# A minibinder against the helix and strand surface of a BolA-like protein

The binder covered a surface of a BolA-like protein from leotiomyceta made up of a helical stretch, a short loop and the β-strand that follows. The target sequence may be one domain of that protein. All structures and binding effects here were computed, and none was measured.

Target: MWKQETFYIQKSHENADHHKPDYLNDAESAIWDKLVTAFSPTELMVQDISGGCGSMYGIEIASEKFRGAGMLKQQRMVNAVLSGEMKSWHGVQLRTRTPE

Starting minibinder, 83 residues: MLILTDLDGTAYTFPRDRQRAAEAYVGKNVTFYADGQEPVRGRFLSFEVDEARRRGRARFRNDAGEVVVEFDLDDLVTLVLVR

Folding the sequences together gives this model.
Amino acid sequence: MWKQETFYIQKSHENADHHKPDYLNDAESAIWDKLVTAFSPTELMVQDISGGCGSMYGIEIASEKFRGAGMLKQQRMVNAVLSGEMKSWHGVQLRTRTPE
Amino acid sequence: MLILTDLDGTAYTFPRDRQRAAEAYVGKNVTFYADGQEPVRGRFLSFEVDEARRRGRARFRNDAGEVVVEFDLDDLVTLVLVR
Repeated sequence: MWKQETFYIQKSHENADHHKPDYLNDAESAIWDKLVTAFSPTELMVQDISGGCGSMYGIEIASEKFRGAGMLKQQRMVNAVLSGEMKSWHGVQLRTRTPE
Repeated sequence: MLILTDLDGTAYTFPRDRQRAAEAYVGKNVTFYADGQEPVRGRFLSFEVDEARRRGRARFRNDAGEVVVEFDLDDLVTLVLVR
């Protein structure tokens, strides 16, 4: 019987049904952590969409902190948190939502 | 930096290369937002940058004629696509 060699031993964080994916590269992981700290999101996806070059990212984020804010403000809130990192990027594709 | 917002609500943020990014919206109806200024609605004509002076200039056309908005390149500006 082979022993579990998979890296899926990732466990949920305390008090959360949501957990950090184990497939994130170092840059994606740093972005993920920053967004979790800032927004405590209920749904989060972070992906390098530049083919691994680290120059362009796709982000989808749902957070109760967006409730009541219009789309432009939600986008500005995320851009403000990532402004330091964005200076080295080519661009970001962003979708924001308030949780159901 | 420049945000381009699509009709489906997806936002594309460009920290650099803003003039080239803005070309995708030339000829489209947009609303333009810049801090400290009233939004401008119209047909988007051009987005020009002067890196040496850190100034940007965006041009629009509406029923009142051609509108030009100047802004600081260090500010965040947004073009929201409208129907």

The target's helical stretch presented Met71, Leu72, Gln75, Arg76, Asn79, Met86, Lys87 and Ser88. Trp89 and His90 formed the loop, and Gly91 to Arg95 the strand. The binder's second strand paired with this strand through backbone hydrogen bonds, from binder Ala11 to Leu94 and from binder Thr13 to Val92.

Each variant was built on and compared with the template, the best design up to that point.

## 1. F14M/D35F

F14M/D35F was predicted to weaken binding. Binder loop residue Asp35 had formed a salt bridge with target Arg76, whereas the uncharged Phe35 found no lasting partner. On the second strand, Met14 only brushed target His90 and Gly91, much as Phe14 had brushed His90. The lost charge pair may have outweighed new packing by binder Thr13 against target Asn79 and Met86.

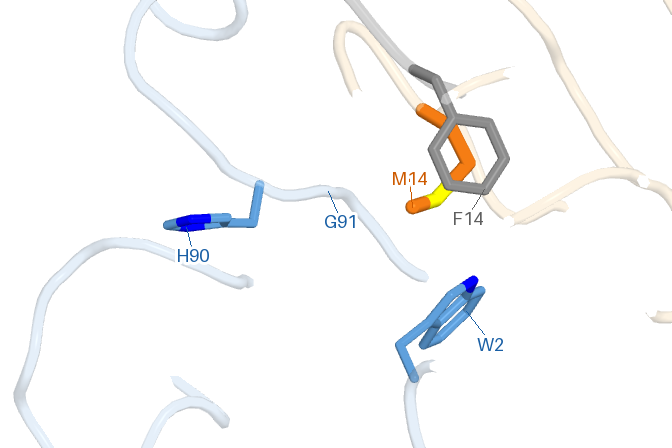
F14M near target Trp2, His90 and Gly91, with the old side chain gray, the new one orange and target residues blue. Only one of the repeated predictions is pictured each time, with dashes for its possible hydrogen bonds; the description keeps to bonds found in a majority of the models.

## 2. M1K/R16E

Carrying M1K/R16E, the binder was predicted to bind far worse than the template. Binder loop residue Arg16 had hydrogen-bonded to the backbone of target Lys87 and Trp89. Glu16 made no stable contact, plausibly because a carboxylate cannot donate hydrogen bonds to backbone carbonyls. At the binder's N-terminus, Lys1 was as marginal a contact as Met1 had been.

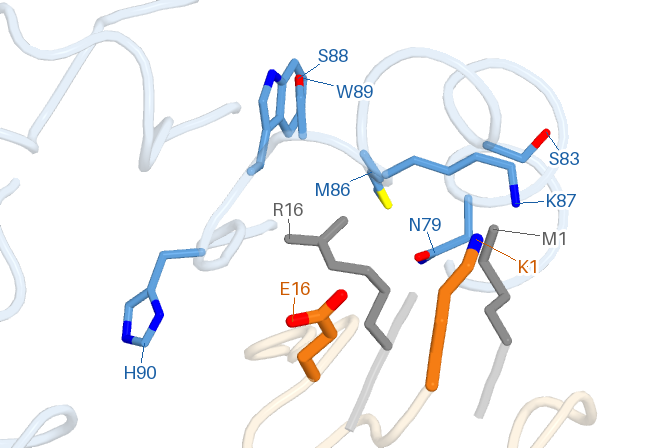
R16E and M1K with target Asn79, Ser83 and Met86 through His90.

## 3. T13I/L76D

With T13I/L76D in place, modelled binding was stronger than for the template. Binder Thr13 had hydrogen-bonded to target Asn79. Ile13 gave that up, kept the backbone bond to Val92, and packed against Met86, Val92 and Leu94, a hydrophobic patch that probably suited a nonpolar side chain better.

Binder loop residue Leu76 had rested on target Arg76, while Asp76 held no persistent contact. Binder Met1 also settled against target Asn79 and Met86. Neither substitution was tested alone, and both were carried into the new template.

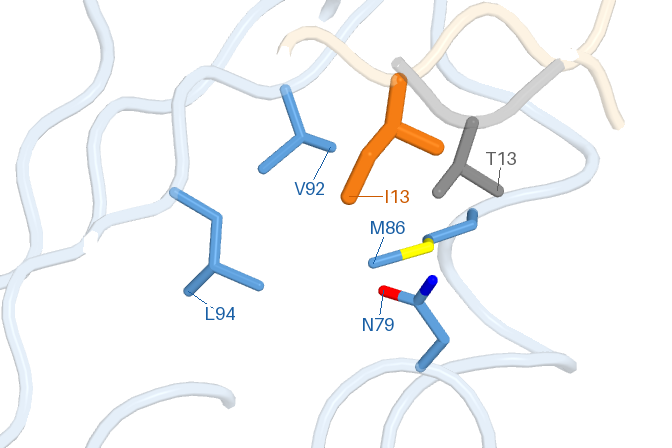
T13I among target Asn79, Met86, Val92 and Leu94.

## 4. T5K/D8N/A24L/D35Y

With T5K/D8N/A24L/D35Y, computed binding came out far weaker than for the template. Binder loop residue Asp8 had held target Arg95 through a salt bridge and a backbone hydrogen bond, and neutral Asn8 kept neither. Lys5, on the binder's first strand, still packed on target Met71, while Leu24 and Tyr35 made no lasting contact. Binder Ala11 also lost its packing on target Gln75, so the cost may have been spread across the interface.

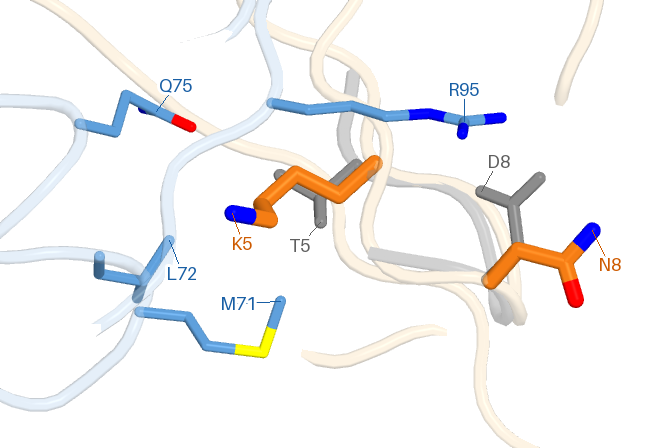
T5K and D8N beside target Met71, Leu72, Gln75 and Arg95.

## 5. G9Q/F14R/A24L/V80I

G9Q/F14R/A24L/V80I probably left the binder holding the target far less tightly, and no reliable complex was predicted. In the template, binder Gly9 lay close to target Met71, Gln75, Leu94 and Arg95, Phe14 packed on target Trp2, and Val80 on Met71. Binder position 24 had no contact. Glutamine may have crowded the strand pairing, or arginine may have been a poor substitute for the aromatic ring.

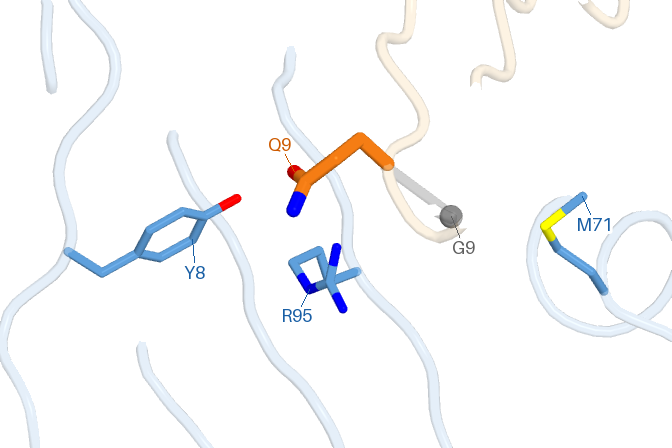
G9Q overlaid on the template's pose, near target Tyr8, Met71 and Arg95.

## 6. G9Q/F14R/D17S/D35E

G9Q/F14R/D17S/D35E was predicted to weaken binding severely, again without a credible pose. Binder Asp17 and Asp35 had only grazed target His90 and Arg76, respectively. Suspicion therefore fell on G9Q and F14R, shared with variant 5, although their effects could not be separated.

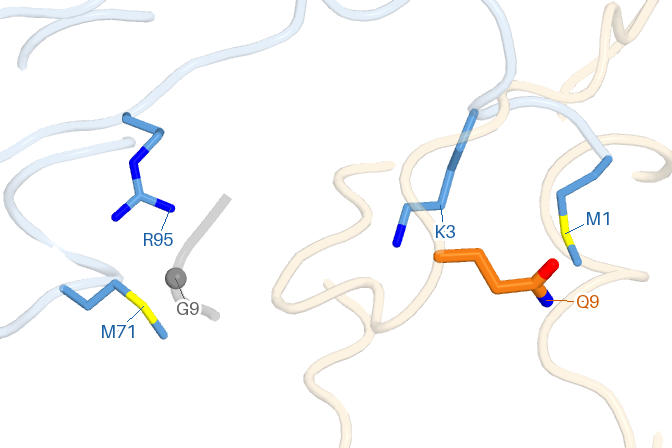
G9Q overlaid on the template's pose, near target Met1, Lys3, Met71 and Arg95.

## 7. T5V/P15I/R16Y/E23A

Carrying T5V/P15I/R16Y/E23A, the binder was expected to bind much worse than the template. Binder Pro15 had packed on target Met86, and Ile15 instead made a backbone hydrogen bond to His90. Tyr16 replaced arginine's bonds to the target Ser88 and Trp89 backbone with one to Lys87, and packed on Trp89 and His90.

Binder Val5 stayed on target Met71 and position 23 remained out of contact, but Thr78 lost target Leu72. Losing proline's rigidity may have cost more than the new loop contacts returned.

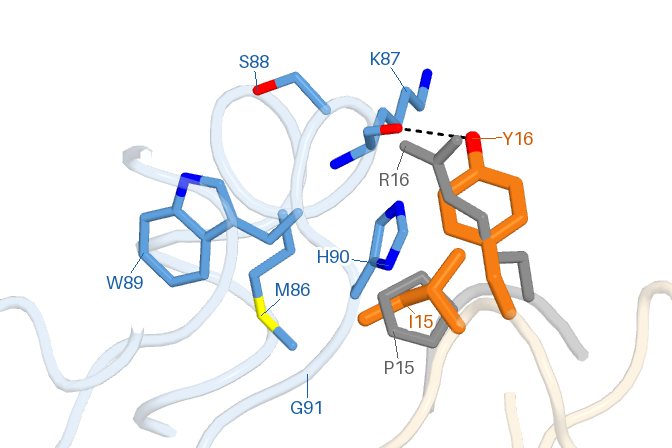
R16Y and P15I against target Met86 through Gly91.

## 8. T31I/R61E

With T31I/R61E in place, predicted binding was about the same as for the template. These positions, on the binder's third and fifth strands, had no stable target contact before or after, which probably explained why even a charge reversal was tolerated. Binder Arg16 lost its bond to the target Trp89 backbone at no evident cost.

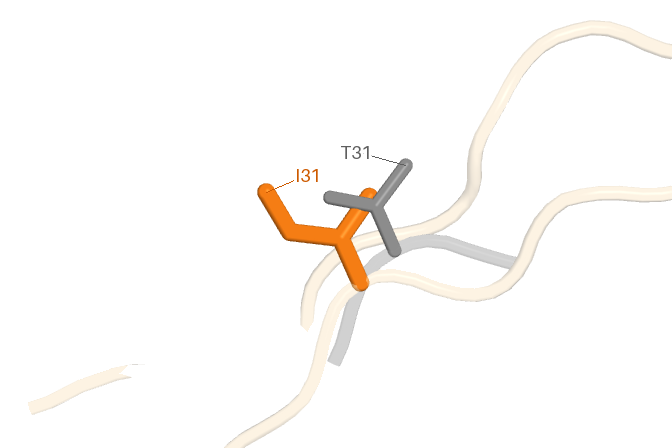
T31I, with no target residue close enough to be drawn.

## 9. T31I/R61L

With T31I/R61L, modelled binding came out about equal to the template's. Both binder positions again stayed clear of the target. Alongside variant 8, this suggested that position 61 could be positive, negative or hydrophobic.

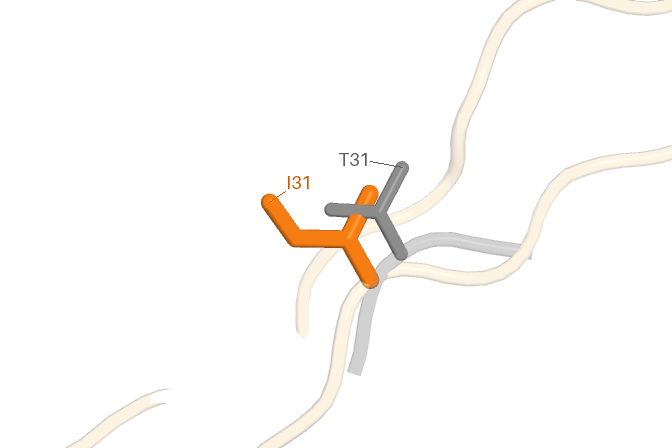
T31I, with no target residue within drawing range.

## 10. Y12L/Y25H

Y12L/Y25H probably left the binder attached far less tightly. On the pairing strand, binder Leu12 still packed on target Trp2 and Gln93, as Tyr12 had. Binder helix position 25 went from no contact to a light touch on target Trp2. These contacts did not explain the predicted drop, though a flat aromatic ring may have covered that surface better than leucine.

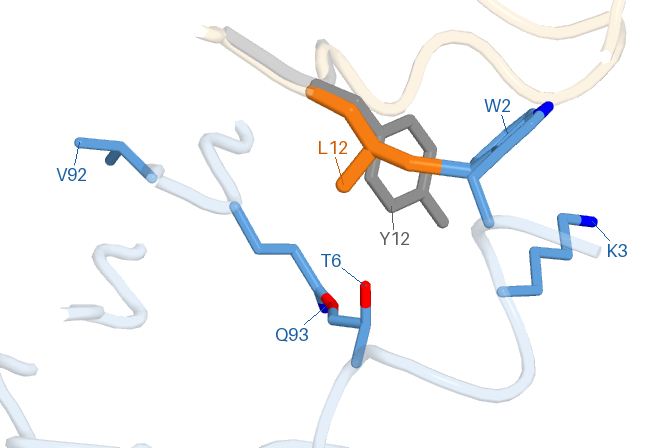
Y12L with target Trp2, Lys3, Thr6, Val92 and Gln93.

## 11. M1S/L4Y

M1S/L4Y had no appreciable effect on predicted binding. Binder Ser1 lost methionine's packing on target Asn79 and Met86, and first-strand Tyr4 lost leucine's packing on target Trp2. Binder Arg16 also released the target Ser88 and Trp89 backbone. These contacts appeared dispensable, so the particular hydrogen bonds of Arg16 were unlikely to be the whole explanation for variants 2 and 7.

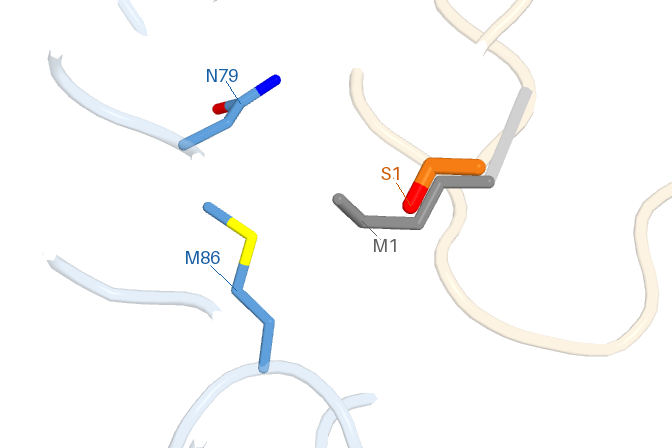
M1S beside target Asn79 and Met86.

## 12. A11W/F14W

Carrying A11W/F14W, the binder was predicted to bind far worse than the template, with no dependable placement on the target. Binder Ala11 had packed on target Gln75 while its backbone paired with Leu94, and Phe14 had lain against target Trp2. A large indole at either position may have obstructed the close approach that strand pairing requires.

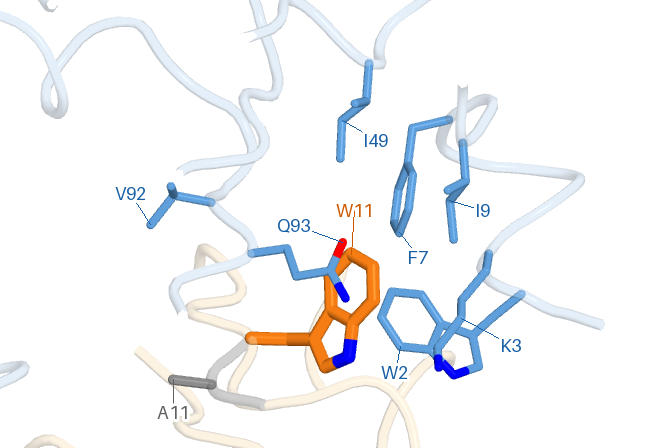
A11W with target Trp2, Phe7, Ile9, Ile49, Val92 and Gln93.

## 13. L4I/D6S/I13V/A21I

With L4I/D6S/I13V/A21I in place, computed binding was weaker than for the template. Binder Val13 kept the backbone bond to target Val92 and packed on Asn79 and Met86, but lost isoleucine's packing on Val92 and Leu94. The shorter side chain may have underfilled the patch.

Binder Ile4 lost its packing on target Trp2, helix residue Ile21 lost alanine's backbone bond to it, and position 6 stayed out of contact. Valine thus could not be blamed alone.

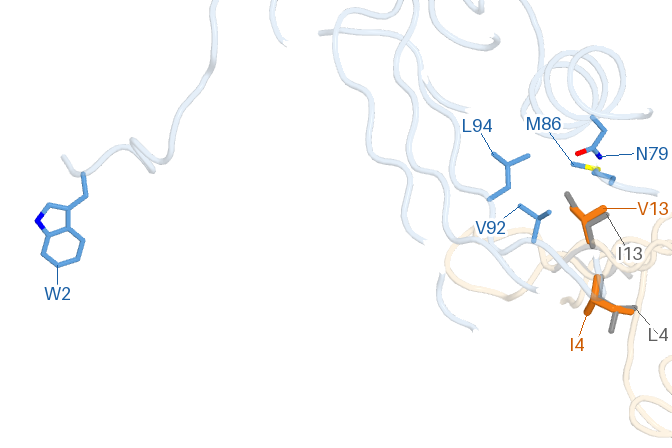
I13V and L4I with target Trp2, Asn79, Met86, Val92 and Leu94.

## 14. I3S/D8Y/A24I/Y33W

With I3S/D8Y/A24I/Y33W, predicted binding came out much weaker than for the template, and no trustworthy pose emerged. Binder Asp8 had paired with target Arg95, and third-strand Tyr33 had packed on target Leu72. Binder Ile3 had only skimmed target Gln75 and Asn79, and Ala24 had no contact. Added bulk at 8 or 33 could have disturbed docking, or serine at 3 could have loosened the binder's fold.

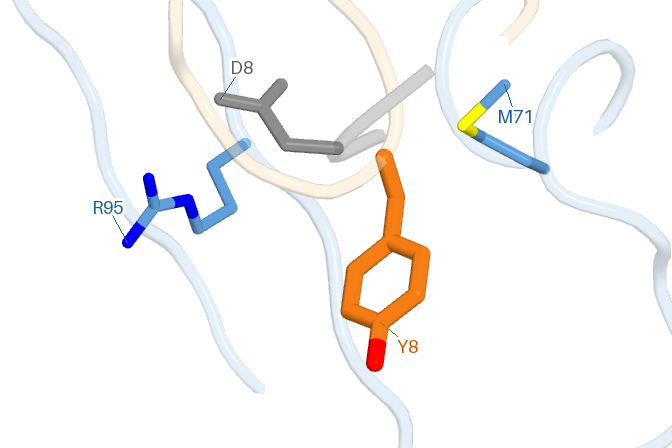
D8Y beside target Met71 and Arg95.

## 15. L4Y/P15L/R16W/T78V

L4Y/P15L/R16W/T78V probably left the binder gripping the target far less tightly. Binder Leu15 kept proline's contact with target Met86, added Trp89 and His90, and formed a backbone bond to His90. Trp16 packed on His90 in place of arginine's hydrogen bonds.

On the binder's seventh strand, Val78 only grazed target Leu72, where threonine had packed. Binder Tyr4 lost target Trp2, which variant 11 had tolerated. As in variant 7, a more hydrophobic loop coincided with a looser Leu72 contact, and either may have mattered.

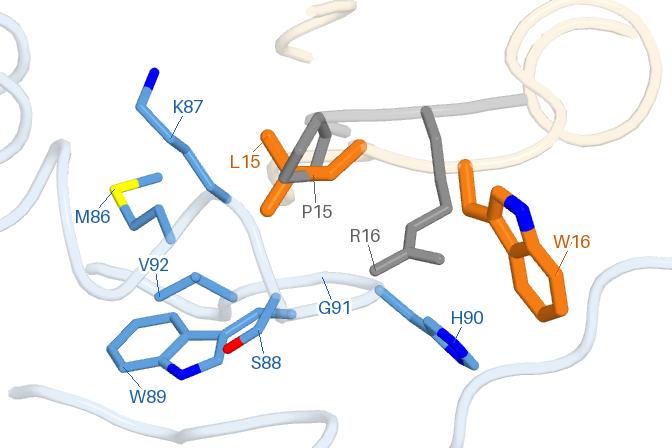
P15L and R16W against target Met86 through Val92.

## 16. Y12Q/I13W/P15I/Y25F

Y12Q/I13W/P15I/Y25F was predicted to weaken binding sharply and gave no reliable complex. It replaced binder Tyr12 against target Trp2 and Gln93, Ile13 in the hydrophobic patch, and Pro15 against Met86. Binder position 25 had no contact. Tryptophan may have been too large for the patch, though losing Tyr12 or Pro15 had also accompanied earlier setbacks.

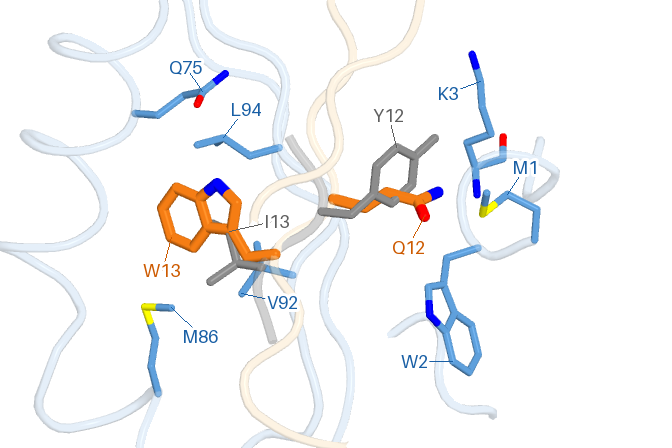
I13W and Y12Q with target Trp2, Gln75, Met86, Val92 and Leu94.

## 17. Q19E/A24L

Carrying Q19E/A24L, the binder was expected to bind like the template. Both positions lay in the binder's first helix, without lasting target contact before or after, and binder Arg16 merely lost its bond to the target Ser88 backbone. A24L was therefore an unlikely cause of the losses in variants 4 and 5.

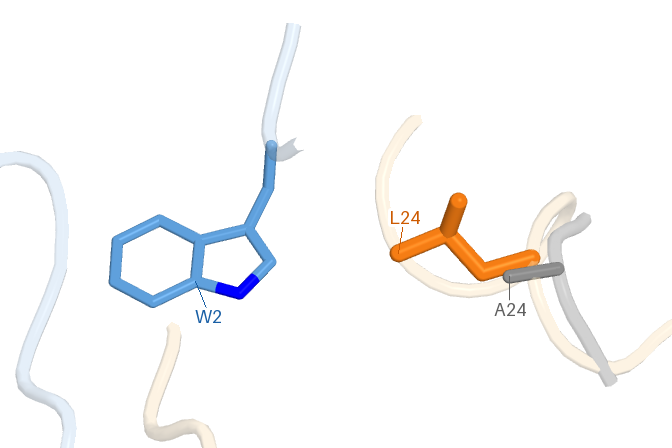
A24L with target Trp2.

## 18. I3V/A24L/A34V/V77P

With I3V/A24L/A34V/V77P in place, predicted binding was stronger than for the template. Binder Val3 brushed target Gln75 and Asn79 as isoleucine had, loop residue Val34 newly grazed target Arg76, and Leu24 and Pro77 made no stable contact. Binder Asp76 gained a backbone hydrogen bond to target Arg76, perhaps because the adjacent proline stiffened its loop.

Binder Asp8 lost its salt bridge to target Arg95, suggesting that this pair was not essential. No single substitution could be credited, and all four entered the new template.

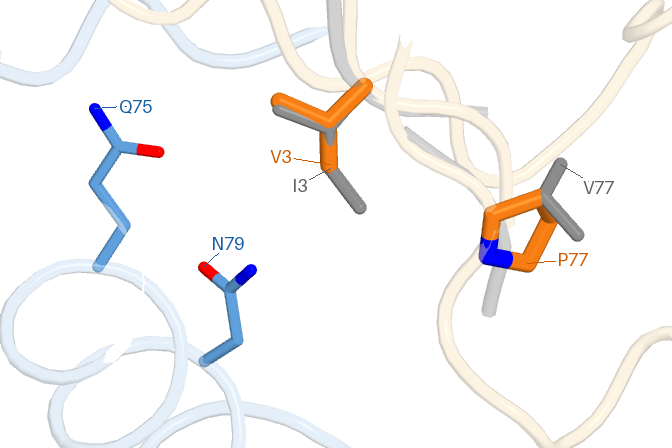
I3V and V77P with target Gln75 and Asn79.

## 19. M1S/I13L/D17Y/T78W

With M1S/I13L/D17Y/T78W, computed binding came out far weaker than for the template, and the pose was unreliable. Binder Met1 had packed on target Asn79 and Asp17 had grazed His90, but M1S had been tolerated before. Likelier causes were Leu13, which lacks isoleucine's strand-favoring β-branch, and Trp78, much bulkier than the threonine that had rested on target Leu72.

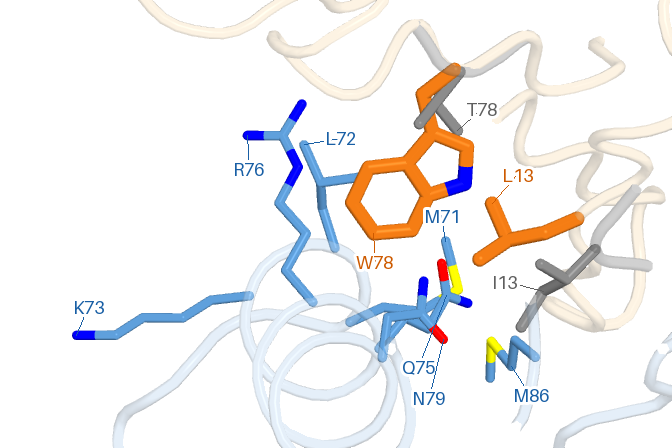
I13L and T78W overlaid on the template's pose, with target Met71, Leu72, Gln75, Arg76, Asn79 and Met86.

## The resulting design

Variant 18 was the best overall, carrying I3V/T13I/A24L/A34V/L76D/V77P. It was predicted to bind far better than the starting design, with a confidently modelled interface.

Final sequence: MLVLTDLDGTAYIFPRDRQRAAELYVGKNVTFYVDGQEPVRGRFLSFEVDEARRRGRARFRNDAGEVVVEFDLDDDPTLVLVR

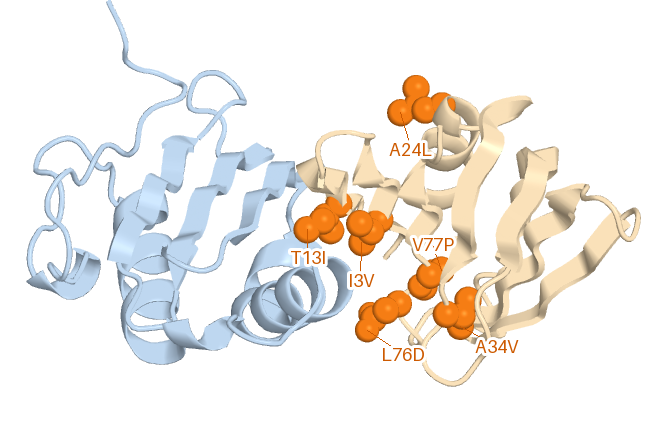
The final complex, with the target pale blue, the binder pale orange and side chains that differ from the start as orange spheres.

## What this target wanted from a binder

The predictions favored a binder strand paired with the target's, with backbone bonds from position 11 to Leu94 and from position 13 to Val92. They favored a medium-sized, β-branched hydrophobe at 13, with isoleucine covering target Met86, Val92 and Leu94. Along the same strand, the best design kept small Gly9 and Ala11, Thr10 against target Arg95, aromatic Tyr12 on Gln93, and Phe14. Binder Pro15 then packed on target Met86, and Arg16 hydrogen-bonded to His90.

On the target's helical side, the models favored compact Thr5 on Met71, Tyr33 and Thr78 on Leu72, and a backbone bond from binder Asp76, beside Pro77, to Arg76. Binder positions 1, 4, 19, 24, 31 and 61 tolerated change.

The predictions argued against bulky side chains at binder positions 9, 11, 13 and 78, and against replacing Asp8, Tyr12, Phe14, Pro15, Arg16 or Asp35. Because substitutions always came in groups, these preferences remained inferences about the individual residues.